Mutations in an antibody Fv modeled against a periplasmic or secreted lipoprotein

Target, a periplasmic or secreted lipoprotein: MTKVPTLPYTKIVRALQRDGWTIVRQTGSHIRLQKHIGTEVLKLIVPAHRPVKRSTLAHILEQARLSPDRFLELL

Starting Fv: VH: QVQLVQSGSELKKPGASVKVSCKASGYTFTDHKINWVRQAPGQGLEWMGWINTDLGITTYAQGFTGRFVFSLDTSVSTAYLQISSLKAEDTAVYYCAREKKIRGPGGQYYSVLDVWGQGTTVTVSS VL: DIQMTQSPSTLSASVGDRVTITCRASQSIYDLLAWYQQKPGKAPKLLIYKATSLQSGVPSRFSGSGSGTEFTLTISSLQPDDFATYYCQQYDESPYTFGQGTKLEIK

The two are predicted to dock like this:
Amino acid sequence: MTKVPTLPYTKIVRALQRDGWTIVRQTGSHIRLQKHIGTEVLKLIVPAHRPVKRSTLAHILEQARLSPDRFLELL
Amino acid sequence: QVQLVQSGSELKKPGASVKVSCKASGYTFTDHKINWVRQAPGQGLEWMGWINTDLGITTYAQGFTGRFVFSLDTSVSTAYLQISSLKAEDTAVYYCAREKKIRGPGGQYYSVLDVWGQGTTVTVSS
Amino acid sequence: DIQMTQSPSTLSASVGDRVTITCRASQSIYDLLAWYQQKPGKAPKLLIYKATSLQSGVPSRFSGSGSGTEFTLTISSLQPDDFATYYCQQYDESPYTFGQGTKLEIK
């Protein structure tokens, strides 16, 4: 099982963008992203904190349908 | 202009250690992962893993999770491969190679190896 | 692990010939395949990525085709500089495995 590190939100957002997510809005403490998969639109919120807790990152990756291994490749 | 230059050939006895260096120039070292690839004499290429040059995070292929250690010195734009407890079967040419990110369908990114070092021959013999 | 199988293992050809090298994946890798050229005593050189995209500086006589599980590297008119060993590599999922290589020799 691959562990995800503690990371600044900017690294997380960049990896998500490299997975095809687009920033649609930032409201100070939150960054909203979307990803289109065919006709489906996935939505995600990343807290704009330094650093993002490992448990929060794990939850974000689950919502993103992104494996920890793939996420580390995109960093 | 983009270049990876590796340290010279090594002749070692079983049980010794070796540290191969891979110095990058012509680009921002921390923007690209460094991969390591092994080629035993007369054999094909074998992917060993990568190191994230920004974060220091490593991934090793299954056969390389023990005696093989990737490391960095970002102050001199250099990646290292250290092999401990050398065995005759470690005799090979070891390459470092730079990741190039390729944008795929749906905006997803993938990686190929666009720039390679010249290789370092490690020979392990009694 | 995704197995990559090249054929043939060795190919003999003459300057001017059209040659074809095949790479087969044990599962679909979509178009996530690269081709490399390696001359004796030298490092591999990237030729093609995304199955069909030519790397900068690579002569147009090189082309790639295929998707899914079956891929082909074609050299339309062999030059003396093309005698080398060729490797495919999948980069769909770790470990990023190479084919065993195809040695292209002068006939």
């Amino acid at each position: 099982m691959t562990k995800v590190p503690t990371l600044p939100y900017t690294k997380i957002v960049r990896a998500l963008q490299r997975d095809g997510w687009t920033i649609v809005r930032q409201t100070g403490s939150h960054i909203r992203l979307q990803k289109h998969i065919g006709t489906e639109v996935l939505k995600l919120i990343v807290p704009a904190h330094r650093p993002v807790k490992r448990s929060t990152l794990a939850h974000i990756l689950e919502q993103a349908r992104l494996s920890p291994d793939r996420f580390l490749e995109l960093l | 202009q983009v270049q990876l230059v590796q340290s010279g050939s090594e002749l070692k006895k079983p049980g010794a250690s070796v540290k191969v260096s891979c110095k990058a120039s012509g680009y921002t070292f921390t923007d690209h992962k460094i991969n390591w690839v092994r080629q035993a004499p007369g054999q094909g290429l074998e992917w060993m893993g990568w190191i994230n040059t920004d974060l220091g995070i490593t991934t090793y292929a299954q056969g390389f999770t023990g005696r093989f250690v990737f490391s960095l010195d970002t102050s001199v734009s250099t990646a290292y491969l250290q092999i401990s407890s050398l065995k005759a079967e470690d005799t090979a040419v070891y390459y470092c190679a730079r990741e190039k990110k390729i944008r795929g369908p749906g905006g997803q990114y993938y990686s190929v190896l666009d720039v390679w070092g010249q290789g370092t021959t490690v020979t392990v013999s009694s | 692990d995704i197995q990559m199988t090249q054929s043939p293992s060795t190919l003999s050809a003459s300057v001017g010939d059209r040659v074809t090298i095949t790479c087969r994946a044990s599962q679909s890798i979509y178009d996530l395949l690269a081709w490399y050229q390696q001359k004796p005593g030298k490092a591999p050189k990237l030729l093609i990525y995304k199955a069909t995209s030519l790397q900068s500086g690579v002569p147009s006589r090189f082309s790639g085709s295929g998707s899914g599980t079956e891929f082909t590297l074609t050299i339309s008119s062999l030059q003396p500089d093309d005698f080398a060993t060729y490797y495919c590599q999948q980069y769909d999922e770790s470990p990023y495995t190479f084919g065993q290589g195809t040695k292209l020799e002068i006939k």

All structures here are computed, and every effect on binding is a prediction drawn from them rather than a measurement.

(1) H:I57L with H:Y109W (H: and L: mark the Fv's chains, each numbered sequentially; target residues have no prefix) is predicted to leave the Fv about as able to bind. H:I57 rests against L72, whereas leucine only grazes P5, L72 and L75. H:W109 keeps the tyrosine's contact with R18 and its hydrogen bonds to R18 and R70, which use the Fv backbone and so need no particular ring. The starting Fv remains the working design.

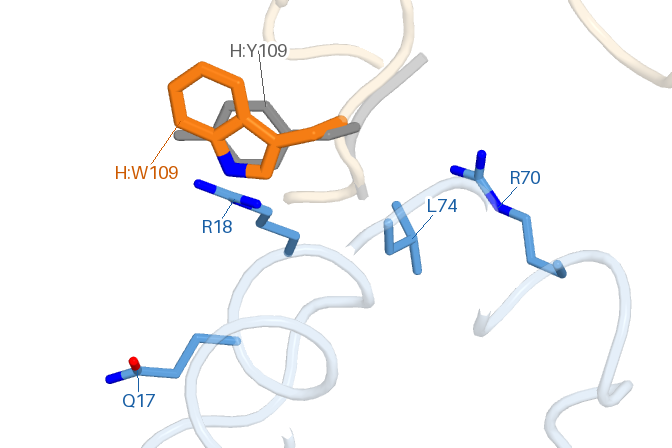
H:Y109W near Q17, R18, R70 and L74, with the old side chain gray, the new one orange and target residues blue. Throughout, dashed lines are the polar contacts of just the one model drawn; the text follows the consensus of the predictions, so the two can differ.

(2) In silico, H:K101D with H:Y110E should lower affinity sharply. In CDR-H3, H:K101 lies against the like-charged R18, and H:Y110 against R70. Acids might seem natural partners for these arginines, but the mutant cannot be placed reliably on the target. Charge pairing may not make up for the lost side-chain bulk.

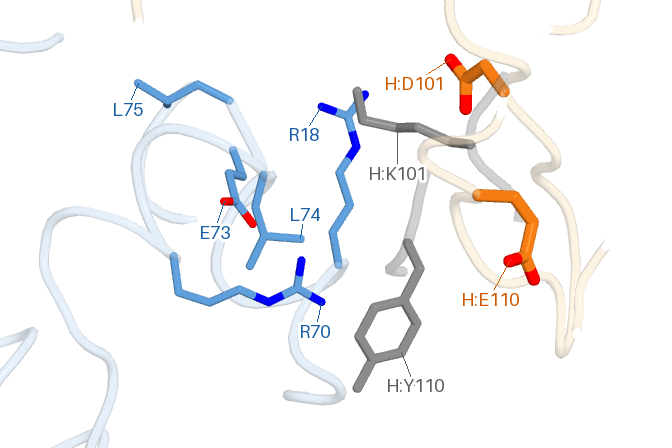
H:K101D and H:Y110E overlaid on the earlier pose, near R18, R70 and L74.

(3) With H:I57V and L:Y96S, predicted binding comes out far weaker than for the working design, and no dependable pose emerges. Valine shortens the side chain touching L72, and serine is probably too short to keep the L:Y96 hydrogen bond to E73. Either loss could be responsible.

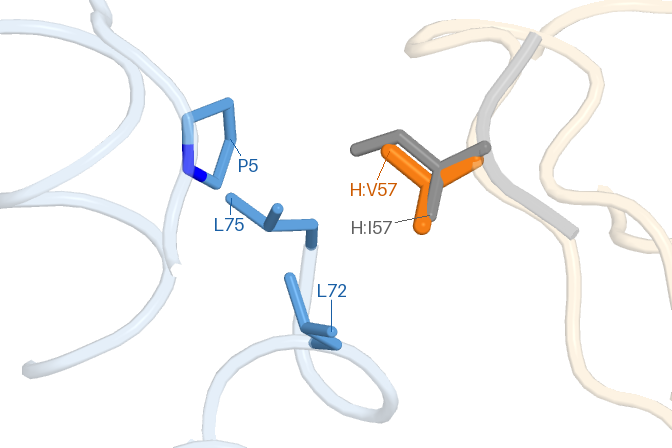
H:I57V overlaid on the earlier pose, near P5, L72 and L75.

(4) If H:K101T and H:Y110G are made, predicted binding drops steeply, again without a settled pose. Both mutations remove surface that lay against R18 or R70. Since this pair adds no acid yet fares like mutant 2, lost packing is a plausible common cause.

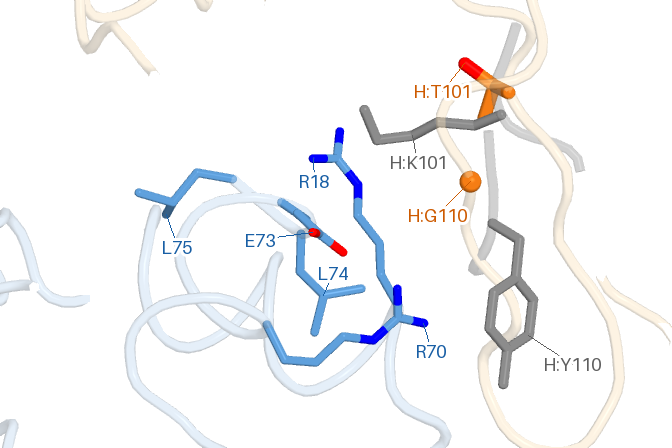
H:K101T and H:Y110G near R18, R70 and L74.

(5) Should H:K33L be made, recognition of the target is expected to deteriorate severely. H:K33, in CDR-H1, sits against E73 and hydrogen-bonds to the backbone of E73 and L75, the last residue of the modeled target. Leucine cannot donate these bonds, and the pose becomes uncertain, suggesting that the lysine anchors this end of the chain.

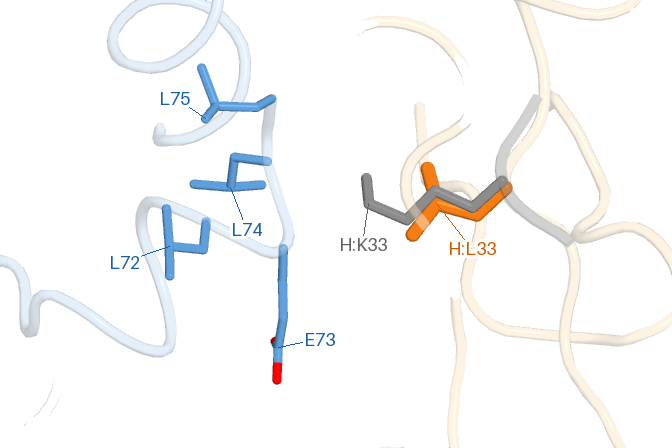
H:K33L overlaid on the earlier pose, near L72, E73, L74 and L75.

(6) For H:K101F with H:I102V, the computed verdict is an improved binder. Phenylalanine removes the positive charge beside R18, keeps contact with that arginine and also reaches L74. A flat nonpolar ring plausibly suits both neighbors. Position H:102 has no consistent target contact with either residue, though its contribution is not separated. This mutant becomes the working design.

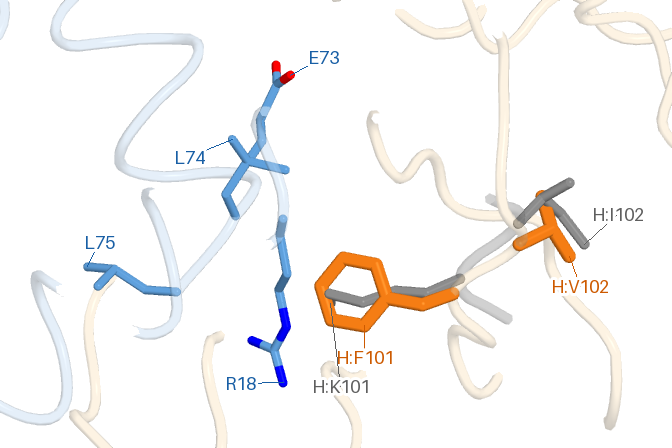
H:K101F and H:I102V near R18, L74 and L75.

(7) H:G107D is predicted to leave the Fv much less able to bind. The CDR-H3 glycine only brushes Q17, R18 and G20, yet the mutant has no credible pose. Aspartate may crowd this approach, or the loop may need a backbone shape that favors glycine.

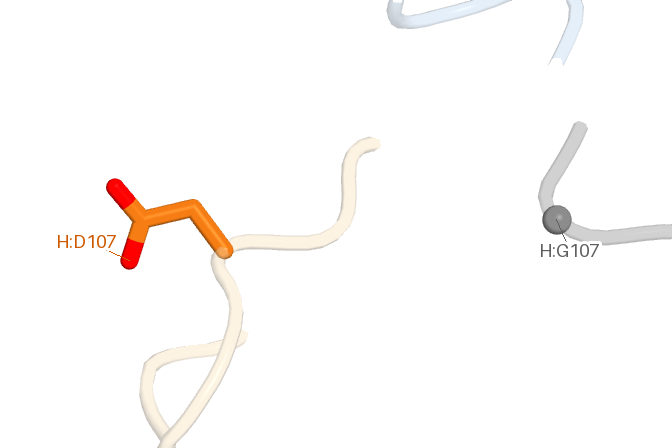
H:G107D overlaid on the earlier pose, with no target residue near enough to draw.

(8) In silico, H:N52Y with H:K100R should raise affinity. In CDR-H2, H:N52 hydrogen-bonds to the L75 backbone; tyrosine instead lies against L75 and bonds to K11. H:K33 gains a bond to the L72 backbone, while H:L55 loses contact with L7 and L75. Position H:100 has no persistent target contact before or after. The pair enters the working design without either mutation being isolated.

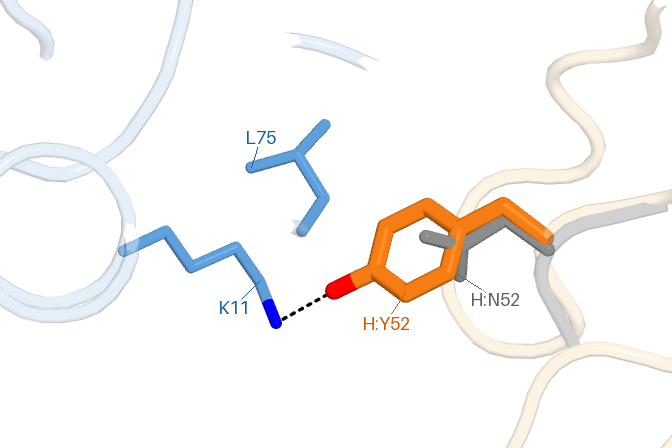
H:N52Y near K11 and L75.

(9) With H:F101Y, predicted binding comes out far weaker than for the working design. Tyrosine retains the contacts with R18 and L74 and adds hydrogen bonds to the backbone of E73, L74 and L75, so the contacts alone do not explain the loss. One possibility is that burying a hydroxyl here costs more than those bonds return.

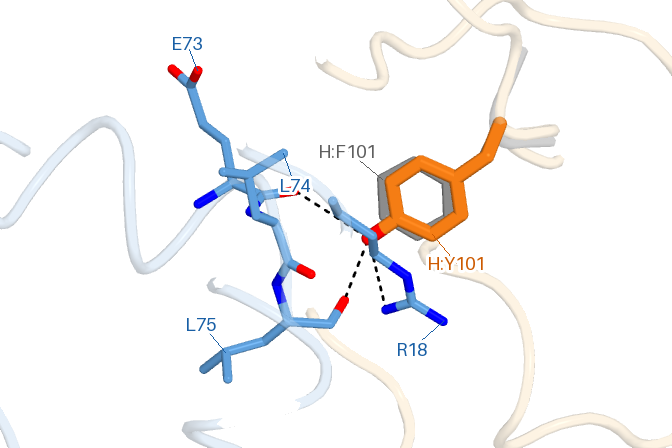
H:F101Y near R18, E73, L74 and L75.

(10) If H:F101M and L:S94Y are made, predicted binding falls a long way. Methionine still touches R18 and L74, and L:Y94 presses against E73, which the serine only skimmed. H:I57 gains contact with P5 and H:Q108 a hydrogen bond to D19, but H:W50 loses E73. The new tyrosine may displace H:W50, or flexible methionine may replace the ring poorly.

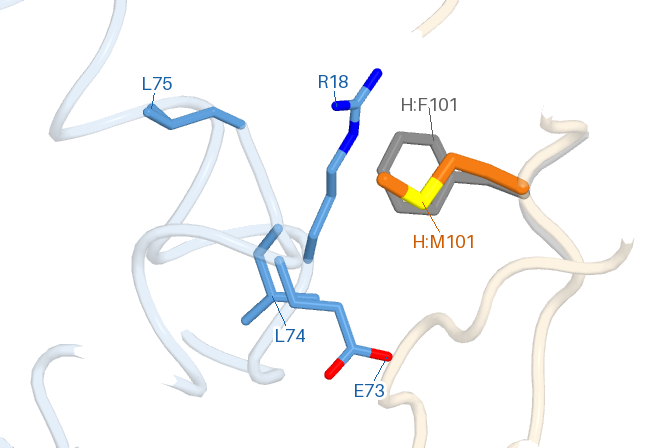
H:F101M near R18, E73, L74 and L75.

(11) Should L:D92L be made, recognition is expected to improve. Neither aspartate nor leucine at this CDR-L3 position makes lasting contact with the target, so direct interactions do not account for the gain. The mutation is carried into the working design.

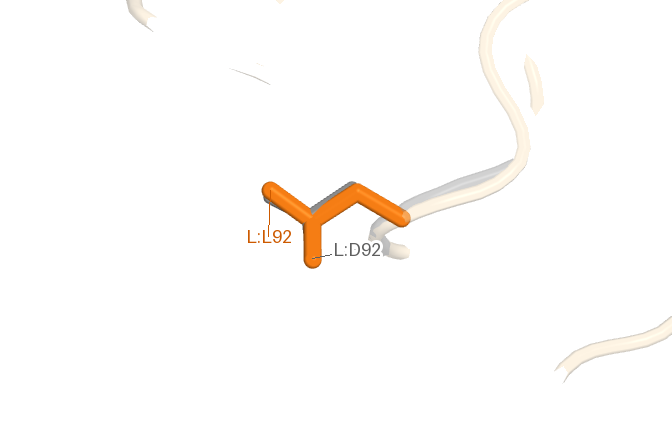
L:D92L, with no target residue near enough to draw.

(12) For H:Y52L with H:F101R, the computed verdict is an impaired binder. H:L52 keeps contact with L75 but cannot bond to K11, and H:K33 loses its bond to L72. H:F101 by now touches R18, L74 and L75; arginine bonds to the L75 backbone but gives up the packing on both leucines. It also restores a positive charge beside R18, which probably contributes to the decline.

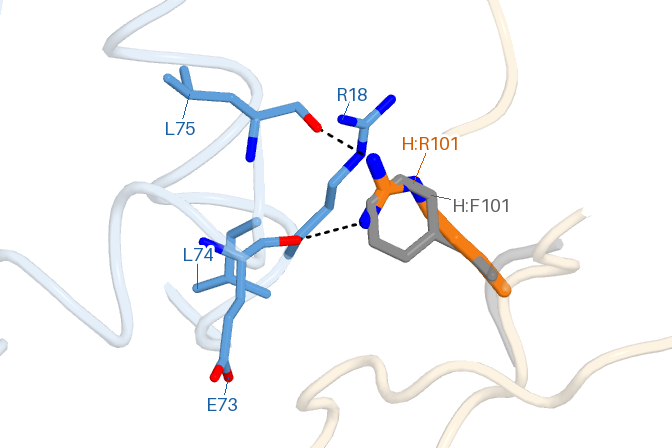
H:F101R near R18, L74 and L75.

(13) The reversion H:Y52N is predicted to leave the Fv about as able to bind. Asparagine regains its bond to the L75 backbone, and H:L55 again meets L7 and L75. The H:Y52 bond to K11, the H:K33 bond to L72 and the H:F101 contact with L75 disappear. The two arrangements seem comparable, which cautions against crediting tyrosine alone for mutant 8. The working design keeps H:Y52.

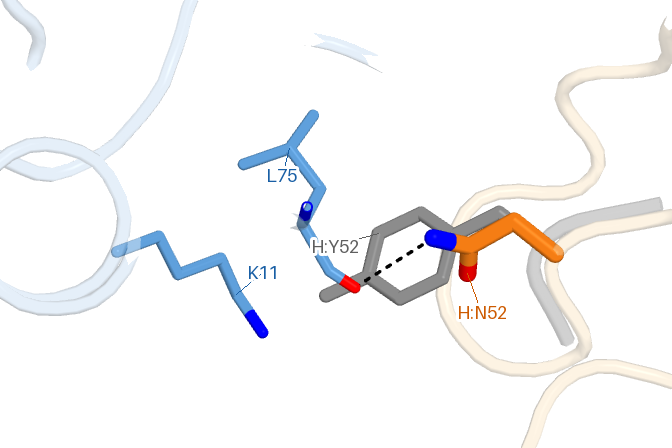
H:Y52N near K11 and L75.

(14) In silico, H:D54E with H:F101T should lower affinity greatly. Glutamate preserves the salt bridge to K11, but threonine scarcely reaches R18 and leaves L74 and L75. The bonds from H:Y52 to K11 and from H:K33 to L72 also go. Loss of the ring is the likelier cause, although the longer acid may disturb its neighbors.

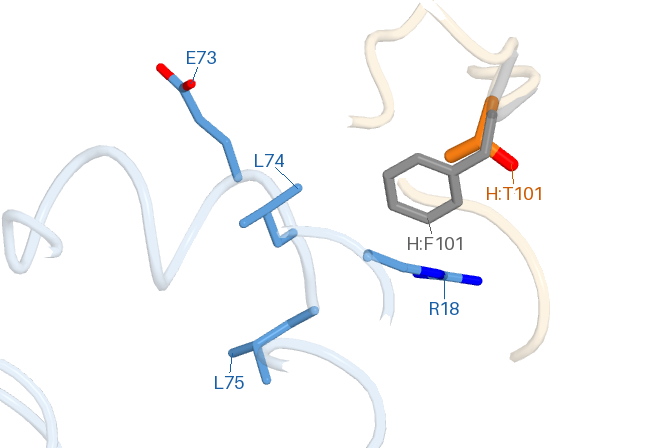
H:F101T near R18, L74 and L75.

(15) With H:Y52N and H:Y109P, predicted binding comes out weaker than for the working design. Proline touches R18 and L74 and keeps the bond to R70, but lacks an amide hydrogen, and the backbone pairing with R18 is lost. H:I57 leaves L72 and H:F101 leaves L74, while H:Q108 gains a bond to the D19 backbone. Because H:Y52N alone is about neutral, proline is the probable cause.

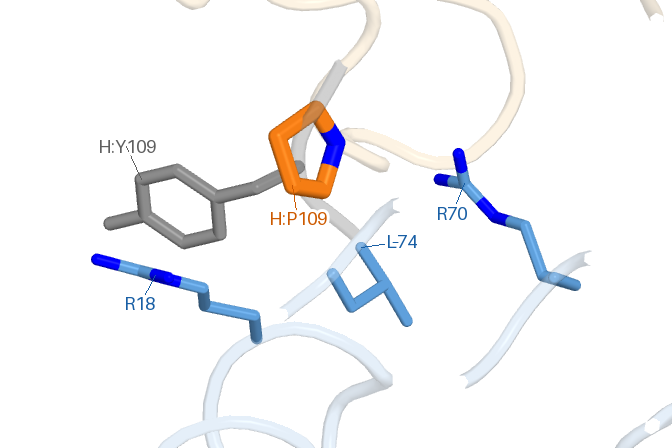
H:Y109P near R18, R70 and L74.

(16) If H:Y109Q and H:Y110E are made, predicted binding goes down sharply, and no reliable pose is found. The two tyrosines lie against R18 and R70, respectively. Aromatic rings offer arginine a broad surface that these flexible polar side chains probably cannot match, even with an acid available to pair with R70.

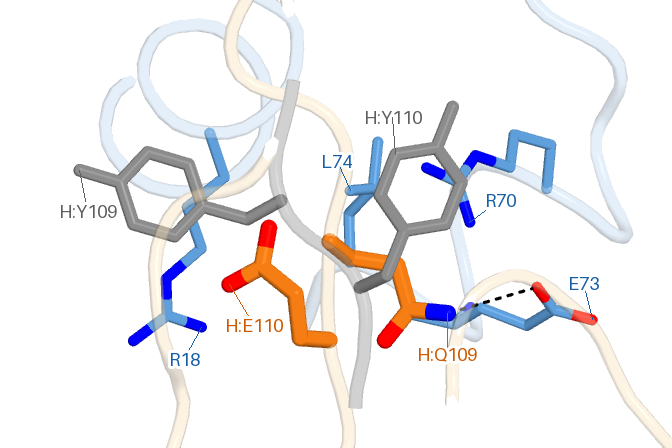
H:Y109Q and H:Y110E near R18, R70 and L74.

(17) Should H:Y52L and H:D54R be made, recognition is expected to deteriorate. H:L52 still meets L75, and H:L55 gains contact with P5, but K11 loses both its hydrogen bond from H:Y52 and its salt bridge with H:D54. Arginine now lies against that lysine, so repulsion is a likely contributor.

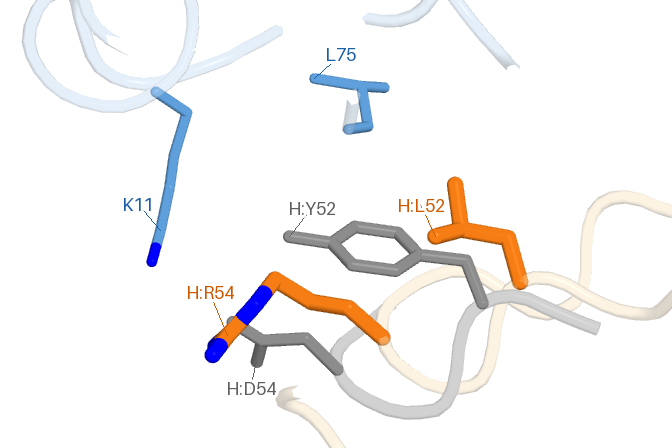
H:Y52L and H:D54R near K11 and L75.

(18) For H:I57L with H:F101L, the computed verdict is a weaker binder. H:I57 touches P5 and L72 in the working design, whereas leucine keeps only P5. H:L101 retains R18 but loses L74 and L75. Since H:I57L is tolerated in mutant 1, the result suggests that nonpolar character at H:101 is insufficient without the ring's reach.

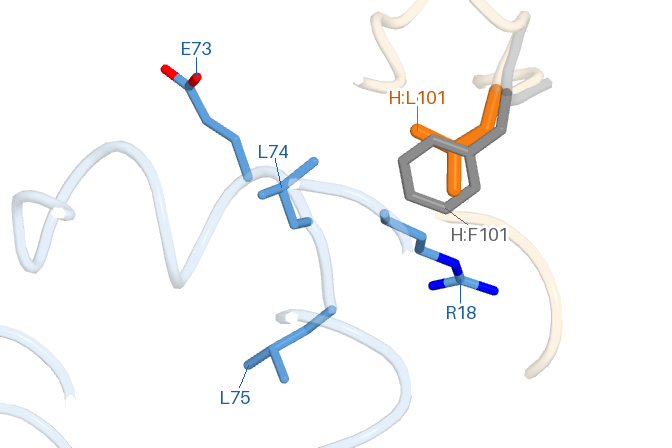
H:F101L near R18, L74 and L75.

The best design is mutant 11, carrying H:N52Y, H:K100R, H:K101F, H:I102V and L:D92L. It has a confidently modeled interface and is predicted to bind far better than the starting Fv.

Final Fv: VH: QVQLVQSGSELKKPGASVKVSCKASGYTFTDHKINWVRQAPGQGLEWMGWIYTDLGITTYAQGFTGRFVFSLDTSVSTAYLQISSLKAEDTAVYYCARERFVRGPGGQYYSVLDVWGQGTTVTVSS VL: DIQMTQSPSTLSASVGDRVTITCRASQSIYDLLAWYQQKPGKAPKLLIYKATSLQSGVPSRFSGSGSGTEFTLTISSLQPDDFATYYCQQYLESPYTFGQGTKLEIK

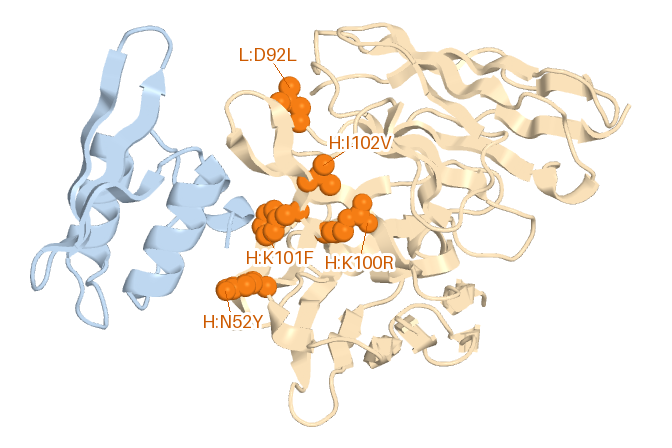
The final complex, with the target pale blue, the Fv pale orange and side chains that differ from the start as orange spheres.

The predictions favor a binder that grips the target's L72 to L75 segment while covering R18 and R70. Lysine at H:33 supplies hydrogen bonds to that segment's backbone, H:W50 and H:I57 provide nonpolar packing on L72, and L:Y96 bonds to E73. Phenylalanine is preferred at H:101, where it spans R18, L74 and L75. Near K11, the models favor an acid at H:54, with either tyrosine or asparagine at H:52. They also favor aromatic residues at H:109 and H:110, an intact backbone pairing with R18, and glycine at H:107. Leucine at L:92 helps for reasons the contacts do not reveal.

The predictions disfavor a hydroxyl on the H:101 ring, proline at H:109 and a nonpolar replacement for H:K33. On evidence from paired mutations, they also argue against positive charges beside R18 or K11, and against trading bulky side chains for small or acidic ones at the target's arginines.